Designing a minibinder against a Bacillota DUF6504 protein

A tyrosine sits next to last in the chain of the target, a DUF6504 domain-containing protein from a Bacillota bacterium, shown here as what may be a single domain. It belongs to a site made mostly of strands, which a 70-residue minibinder is modelled to cover.

Target sequence: MTHRVNAPIRVICRGKQPVAFSWGGRLYTIVQVIDSWKEMGEWWEKAPEITVYQVMTDDQGLYELHYQAVGRWILYKIYD

Starting binder: GPVSDAAIDEVFDAYVAGNFSRRMMRRLLGIRSSAHMARVLRELRRLERAGRGARARFRRFVRRLLAEAQ

Modelled complex:
């Protein structure tokens, strides 16, 4: 079931690539970035462009993460 | 048994409707490997906005993927 979370998270990166994130007191290890792309945000927002990452974790979890700017990351979607 | 076109279509339609899950890949497609799950999700994203023929292309993709797993 797809579940939209839209919650701020802390993400650990190696270079530009996310390799782990923490949410709900748990650490999720990213084993694959399945896809990544850029989207334009709403025109009235100060940082309209976001980078989207579809990722798989080591427990086969599937997630969509949004990088907004300046180290701000959102856990946007869970494909459970 | 071979996976039906109806099961494959159900996964595609769920993705477009925002109801897709990894559990559906297991139950409807028999897909359990991490590598195959990742490939299916990527292909669904690519085909979501492809318009006419997207469902048929997804069927061919899934059947090719499952044949590789043999």
């Amino acid at each position: 079931m797809t579940h939209r979370v839209n919650a701020p998270i802390r993400v650990i990166c190696r270079g530009k690539q996310p390799v782990a994130f923490s949410w709900g007191g748990r650490l999720y290890t990213i084993v694959q970035v399945i896809d990544s792309w850029k989207e334009m945000g709403e025109w009235w927002e100060k940082a309209p462009e976001i980078t989207v990452y579809q990722v798989m974790t080591d427990d086969q979890g599937l997630y969509e993460l949004h990088y907004q700017a300046v180290g701000r990351w959102i856990l946007y979607k869970i494909y459970d | 048994g071979p996976v039906s076109d109806a099961a494959i279509d159900e996964v595609f339609d769920a993705y477009v409707a925002g109801n897709f899950s990894r559990r559906m890949m297991r139950r409807l497609l028999g897909i359990r490997s991490s590598a195959h799950m990742a490939r299916v999700l990527r292909e669904l994203r690519r085909l979501e906005r492809a318009g006419r023929g997207a469902r048929a292309r997804f069927r061919r993709f899934v059947r090719r993927l499952l044949a590789e797993a043999q």

All structures and effects on binding described here are computed, not measured. Each design alters the parent sequence, meaning the best binder up to that point, and is compared with it. Substitutions are always in the binder.

What does Gly18→Asp do in the loop before the second helix? Predicted binding is stronger. Glycine only grazes target Thr2, whereas aspartate forms salt bridges with target Arg4 and Lys77. The likely benefit is a negative charge beside a positive patch that glycine leaves unpaired. Asp18 enters the parent sequence.

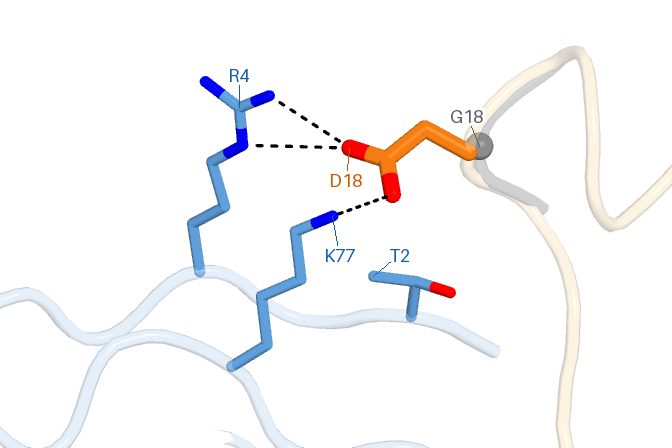
Gly18→Asp near target Thr2, Arg4 and Lys77, with the old side chain gray, the new one orange and target residues blue. Here and below, any dashes link polar atoms that lie close in one sampled model; the text goes by what most predictions agree on, which may be fewer bonds.

How does Met37→Arg fare in the third helix? It is predicted to be very harmful. Methionine rests against target Gln60, and arginine hydrogen-bonds to it instead. However, binder Arg32 and Ser34 lose their own hydrogen bonds to Gln60, and binder Arg42 loses its bond to the target's Ile34 backbone. The new bond seems to come at the expense of the surrounding network, so Met37 stays.

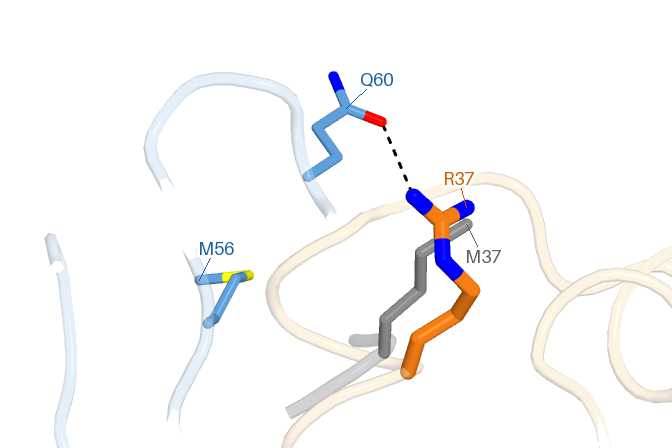
Met37→Arg beside target Met56 and Gln60.

What follows from Arg22→His in the second helix? The design scores far below its parent. Arginine lies against target Leu62, forms a salt bridge with target Asp80, and hydrogen-bonds backbone to backbone with target Tyr79. With histidine, the binder cannot be placed reliably. A shorter, mostly neutral side chain probably cannot supply the same reach and charge, and Arg22 is kept.

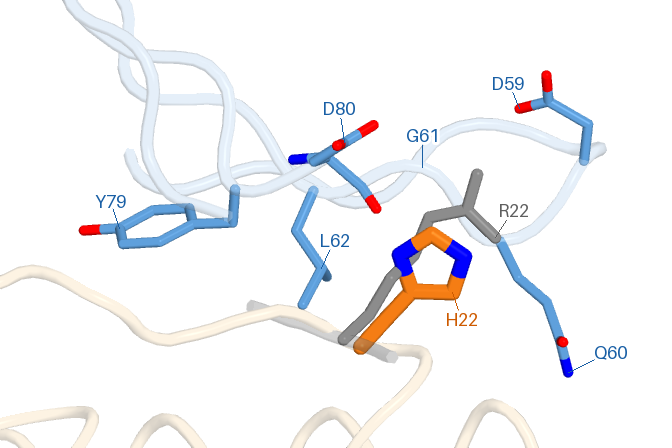
Arg22→His with target Leu62, Tyr79 and Asp80 among the residues drawn.

What is the effect of Ala38→Asp in the third helix? It is computed to be highly unfavorable and is dropped. Alanine's methyl group sits against target Ile34, while the aspartate variant has no dependable bound arrangement. A plausible cause is that a larger, charged group is forced against a hydrophobic surface.

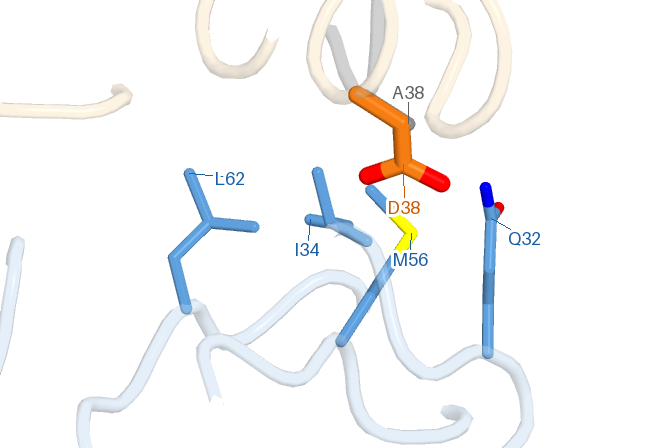
Ala38→Asp laid onto the parent's pose, near target Gln32, Ile34, Met56 and Leu62.

How do Asp18→Glu, Arg22→Asn and Leu41→Val perform together? Predicted binding is weaker. Glu18 preserves the salt bridges to target Arg4 and Lys77. Asn22 still touches target Leu62 and bonds to the target's Gln60 backbone, but gives up Tyr79 and Asp80. In the third helix, Val41 retains leucine's contacts with target Gln54 and Leu62 and adds Ile34. The losses at position 22 may matter, but no substitution is isolated and none is kept.

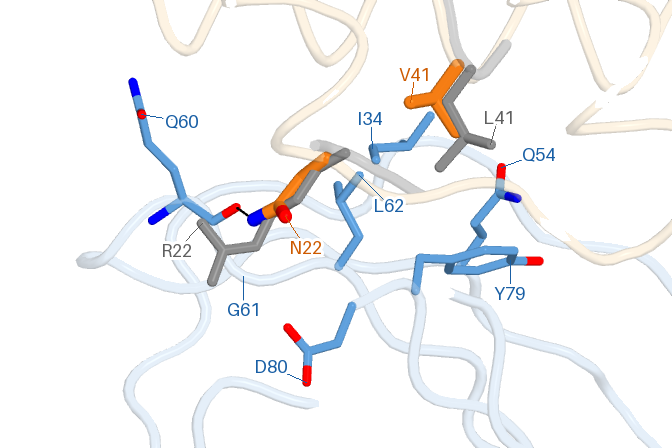
Arg22→Asn and Leu41→Val with target Ile34, Gln54, Gln60, Leu62, Tyr79 and Asp80.

What happens with Met37→Trp? Predicted binding is much weaker. Despite its size, tryptophan hardly meets target Gln60, and the same hydrogen bonds from binder Arg32, Ser34 and Arg42 vanish as with arginine here. Both results suggest that slim, neutral methionine lets the helix settle in a way these larger residues do not. Met37 remains.

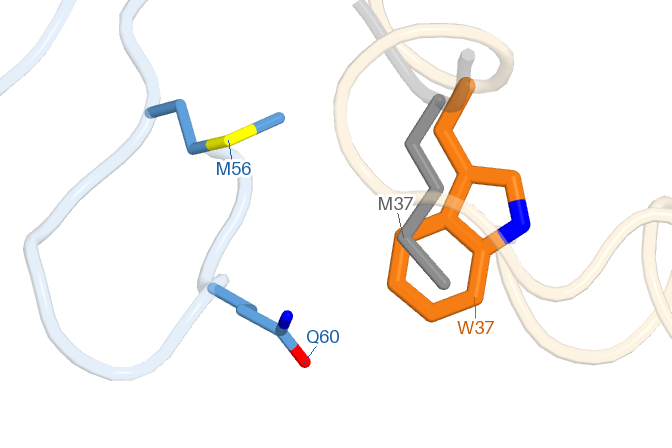
Met37→Trp beside target Met56 and Gln60.

Where does Phe20→Asp, in the loop before the second helix, leave the design? It falls far below the parent sequence and is set aside. Phenylalanine leans on target Tyr79 while its backbone hydrogen-bonds with target Thr2. Aspartate yields no trustworthy model of the complex, perhaps because the ring contact helps hold the loop against the target's N-terminal strand.

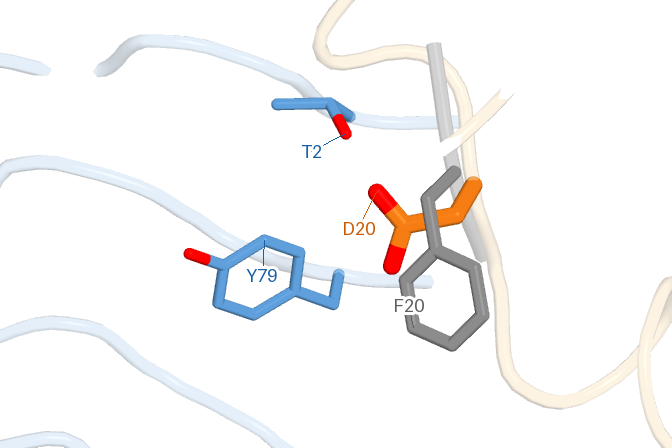
Phe20→Asp laid onto the parent's pose, with target Thr2 and Tyr79.

What about Asn19→Phe in the same loop? It is predicted to be very damaging. Asparagine brushes target Met1 and Thr2, and phenylalanine makes fuller contact with Met1. Elsewhere, binder Arg32 and Ser34 lose their hydrogen bonds to target Gln60, as does binder Arg42 to the target's Ile34 backbone. The local contact does not explain those losses. Asn19 is retained.

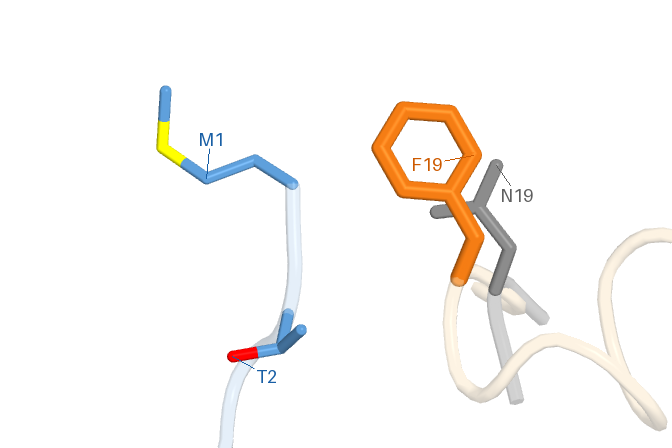
Asn19→Phe next to target Met1 and Thr2.

How does Arg32→Pro play out in the loop before the third helix? It is computed to be strongly unfavorable and is discarded. The arginine's backbone hydrogen-bonds to target Gln60, whereas proline makes no lasting target contact, and binder Leu41 also leaves target Leu62. Proline lacks an amide hydrogen and restricts the backbone, either of which could disturb this loop.

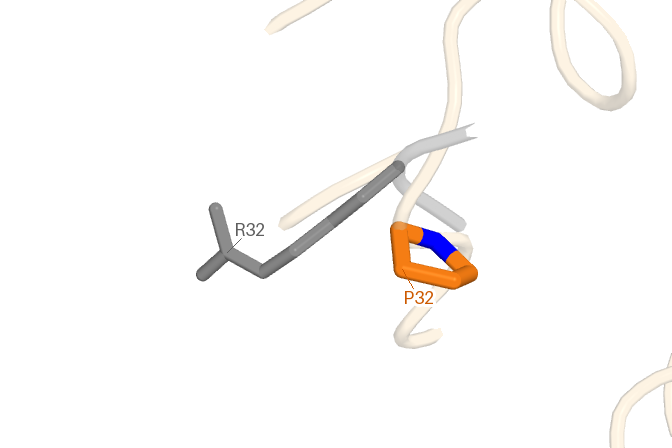
Arg32→Pro, with no target residue near enough to be drawn.

What comes of Ala38→Leu? The design scores far below the parent sequence. Leucine is chemically suited to target Ile34, which alanine touches, yet no reliable complex emerges. Since both a charged and a hydrophobic replacement fare badly, limited room is the simplest inference. Ala38 stays.

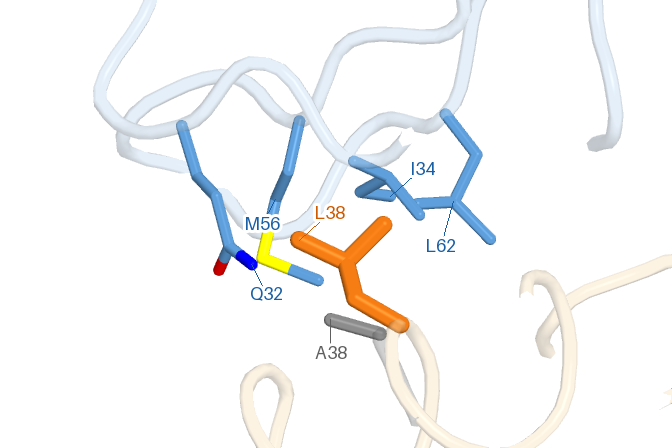
Ala38→Leu laid onto the parent's pose, near target Gln32, Ile34, Met56 and Leu62.

What is the combined effect of Asp18→Asn, Arg22→Lys and Arg45→Lys? Predicted binding is far weaker. Neutral Asn18 hydrogen-bonds to target Lys77, but the salt bridges are gone. Lys22, though still positive, trades target Tyr79 and Asp80 for the Gln60 backbone. Lys45, in the third helix, lies against target Trp37 as arginine does. Lost charge pairing is a reasonable suspect, although the blame cannot be divided. All are dropped.

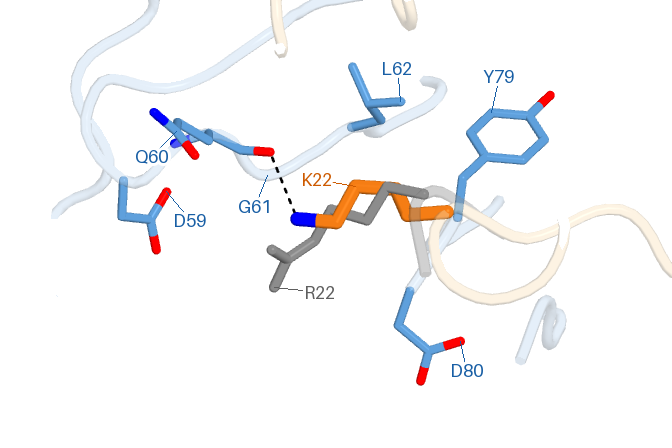
Arg22→Lys with target Gln60, Leu62, Tyr79 and Asp80 among the residues drawn.

How does Arg42→Tyr turn out in the third helix? It is predicted to be helpful. Arginine hydrogen-bonds to the backbone of target Ile34, while tyrosine lies across Ile34 and neighboring Asp35. A broad ring covering this stretch of strand appears to be worth more than the bond it replaces. Tyr42 joins Asp18 in the parent sequence.

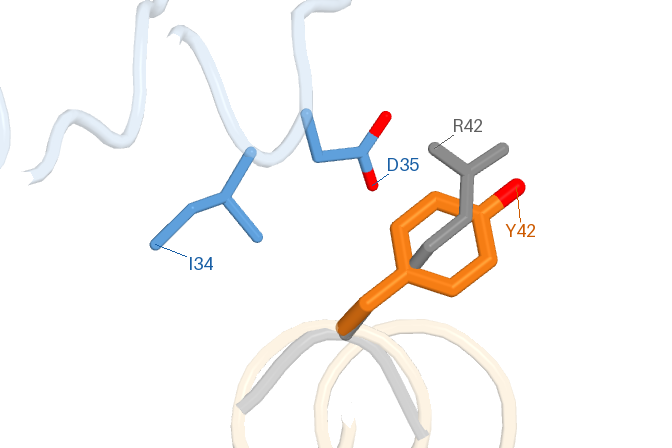
Arg42→Tyr against target Ile34 and Asp35.

What does Asp18→Trp bring? It is predicted to be very harmful. Tryptophan spreads over target Arg4, Tyr76 and Lys77 and makes a backbone hydrogen bond to Thr2, but forms no salt bridges. Binder Ser21, Arg22 and Arg23 also lose links to target Met1, Tyr79 and Asp80, respectively. Bulk seems a poor replacement for charge here, so Asp18 is kept.

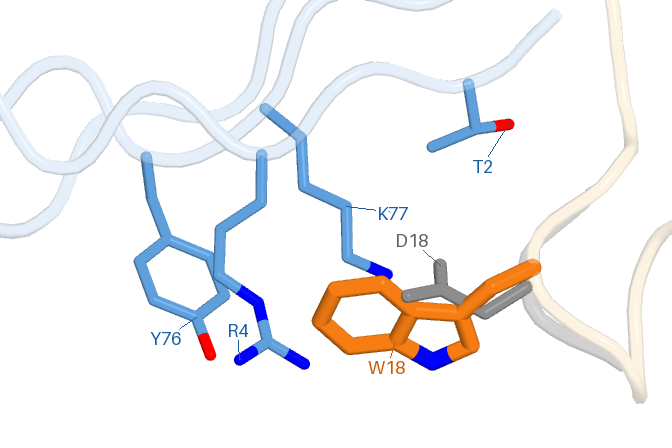
Asp18→Trp among target Thr2, Arg4, Tyr76 and Lys77.

How does the set Asn19→Gln, Ser34→Trp and Leu41→Tyr compare? It scores far below the parent and is rejected. In the parent, Asn19 touches target Met1, Ser34 of the third helix meets target Met56 and bonds to Gln60, and Leu41 contacts target Gln54, Leu62 and Tyr79. The variant's placement is too uncertain to read. Every side chain grows, so crowding is plausible, but none can be singled out.

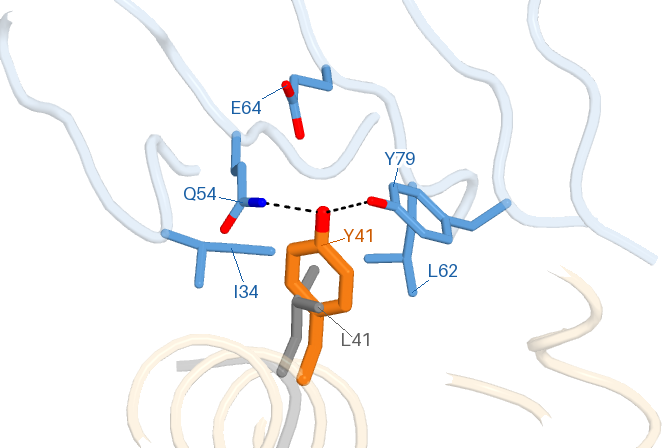
Leu41→Tyr with target Ile34, Gln54, Leu62, Glu64 and Tyr79.

What results from Phe20→Tyr? Predicted binding is much weaker. The binder shifts, and position 20 exchanges target Thr2 and Tyr79 for contact and a backbone hydrogen bond with His3. Binder Ser21 also loses target Met1. Only a hydroxyl has been added, so, taken with the aspartate result, this suggests a snug spot that prefers a nonpolar ring. Phe20 remains.

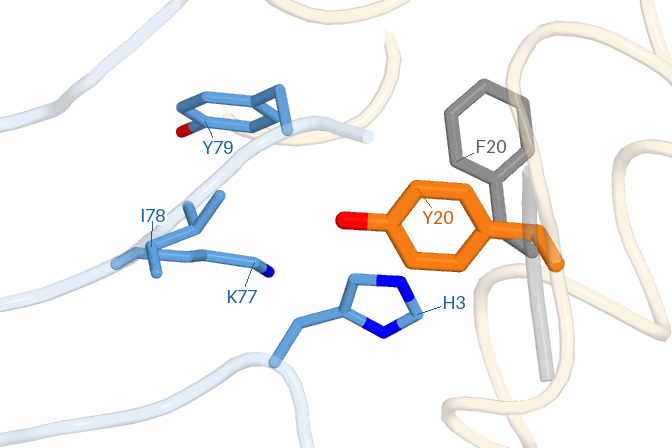
Phe20→Tyr with the old binder laid onto the new pose, near target His3, Lys77, Ile78 and Tyr79.

Where does Arg45→Gln stand? It is computed to be unfavorable and is not adopted. Both side chains rest on target Trp37, so the contacts alone do not explain the decline. Arginine's positive charge may suit that aromatic ring and nearby target Asp35, with which it forms a salt bridge in the starting design.

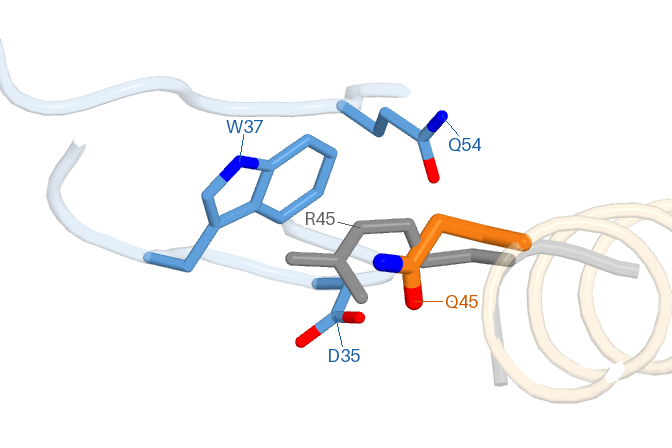
Arg45→Gln near target Asp35, Trp37 and Gln54.

What does Asn19→Trp do? It is predicted to be harmless, scoring about level with the parent, which keeps Asn19. Asparagine here contacts target Met1, while tryptophan only skims Met1 and Thr2. Size alone therefore seems unlikely to explain the phenylalanine result, though that design had a different parent.

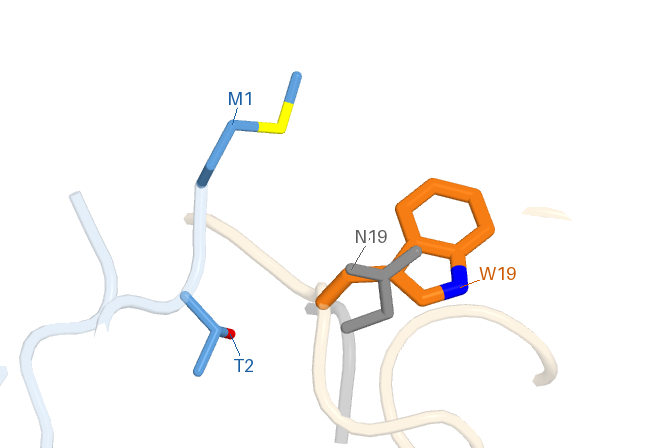
Asn19→Trp next to target Met1 and Thr2.

How do Leu28→Glu, Leu41→Phe and Arg60→Asp fare together? Predicted binding is stronger, and all are carried forward. Phe41 keeps leucine's contacts with target Gln54, Leu62 and Tyr79 and extends to Ile34, while binder Ser34 loses touch with target Met56. Positions 28 and 60, in the second and fourth helices, have no persistent target contact before or after. The ring may fill the hydrophobic patch better, but the other substitutions could act through charge or folding, so the credit belongs to the set.

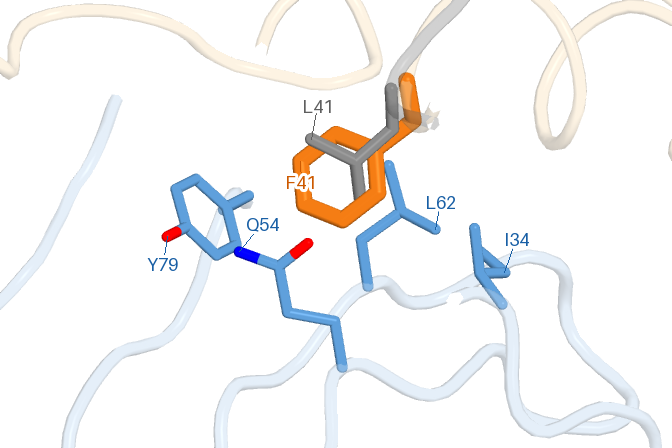
Leu41→Phe among target Ile34, Gln54, Leu62 and Tyr79.

That design is the best overall, carrying Gly18→Asp, Leu28→Glu, Leu41→Phe, Arg42→Tyr and Arg60→Asp. It scores far above the starting binder, and its interface is predicted with confidence.

Final binder: GPVSDAAIDEVFDAYVADNFSRRMMRRELGIRSSAHMARVFYELRRLERAGRGARARFRDFVRRLLAEAQ

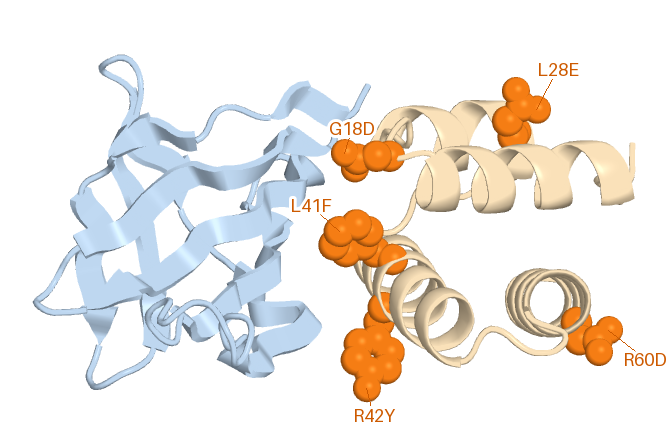
The final complex, with the target pale blue, the binder pale orange and side chains that differ from the start as orange spheres.

Near the target's chain ends, the predictions favor an acidic residue at binder position 18, facing target Arg4 and Lys77, and phenylalanine at 20, with its ring on target Tyr79 and its backbone paired with Thr2. They favor keeping binder Arg22, which meets target Leu62 and the Tyr79 backbone, while binder Arg23 supplies the salt bridge to target Asp80 in the final model.

Along the binder's third helix, they favor small Ala38 against target Ile34, aromatic Tyr42 over Ile34 and Asp35, and positive Arg45 by Asp35 and Trp37. Position 41 suits a hydrophobic residue, with phenylalanine supported only as part of a set. Around target Gln60, the preferred arrangement has binder Met37 in contact and hydrogen bonds from binder Ser34 and the Arg32 backbone.

The predictions argue against tryptophan at binder position 18, phenylalanine at 19, polar groups at 20, histidine at 22, proline at 32, larger residues at 37 or 38, and glutamine at 45. A new contact tends to be a poor trade when it displaces the hydrogen bonds and salt bridges already in place.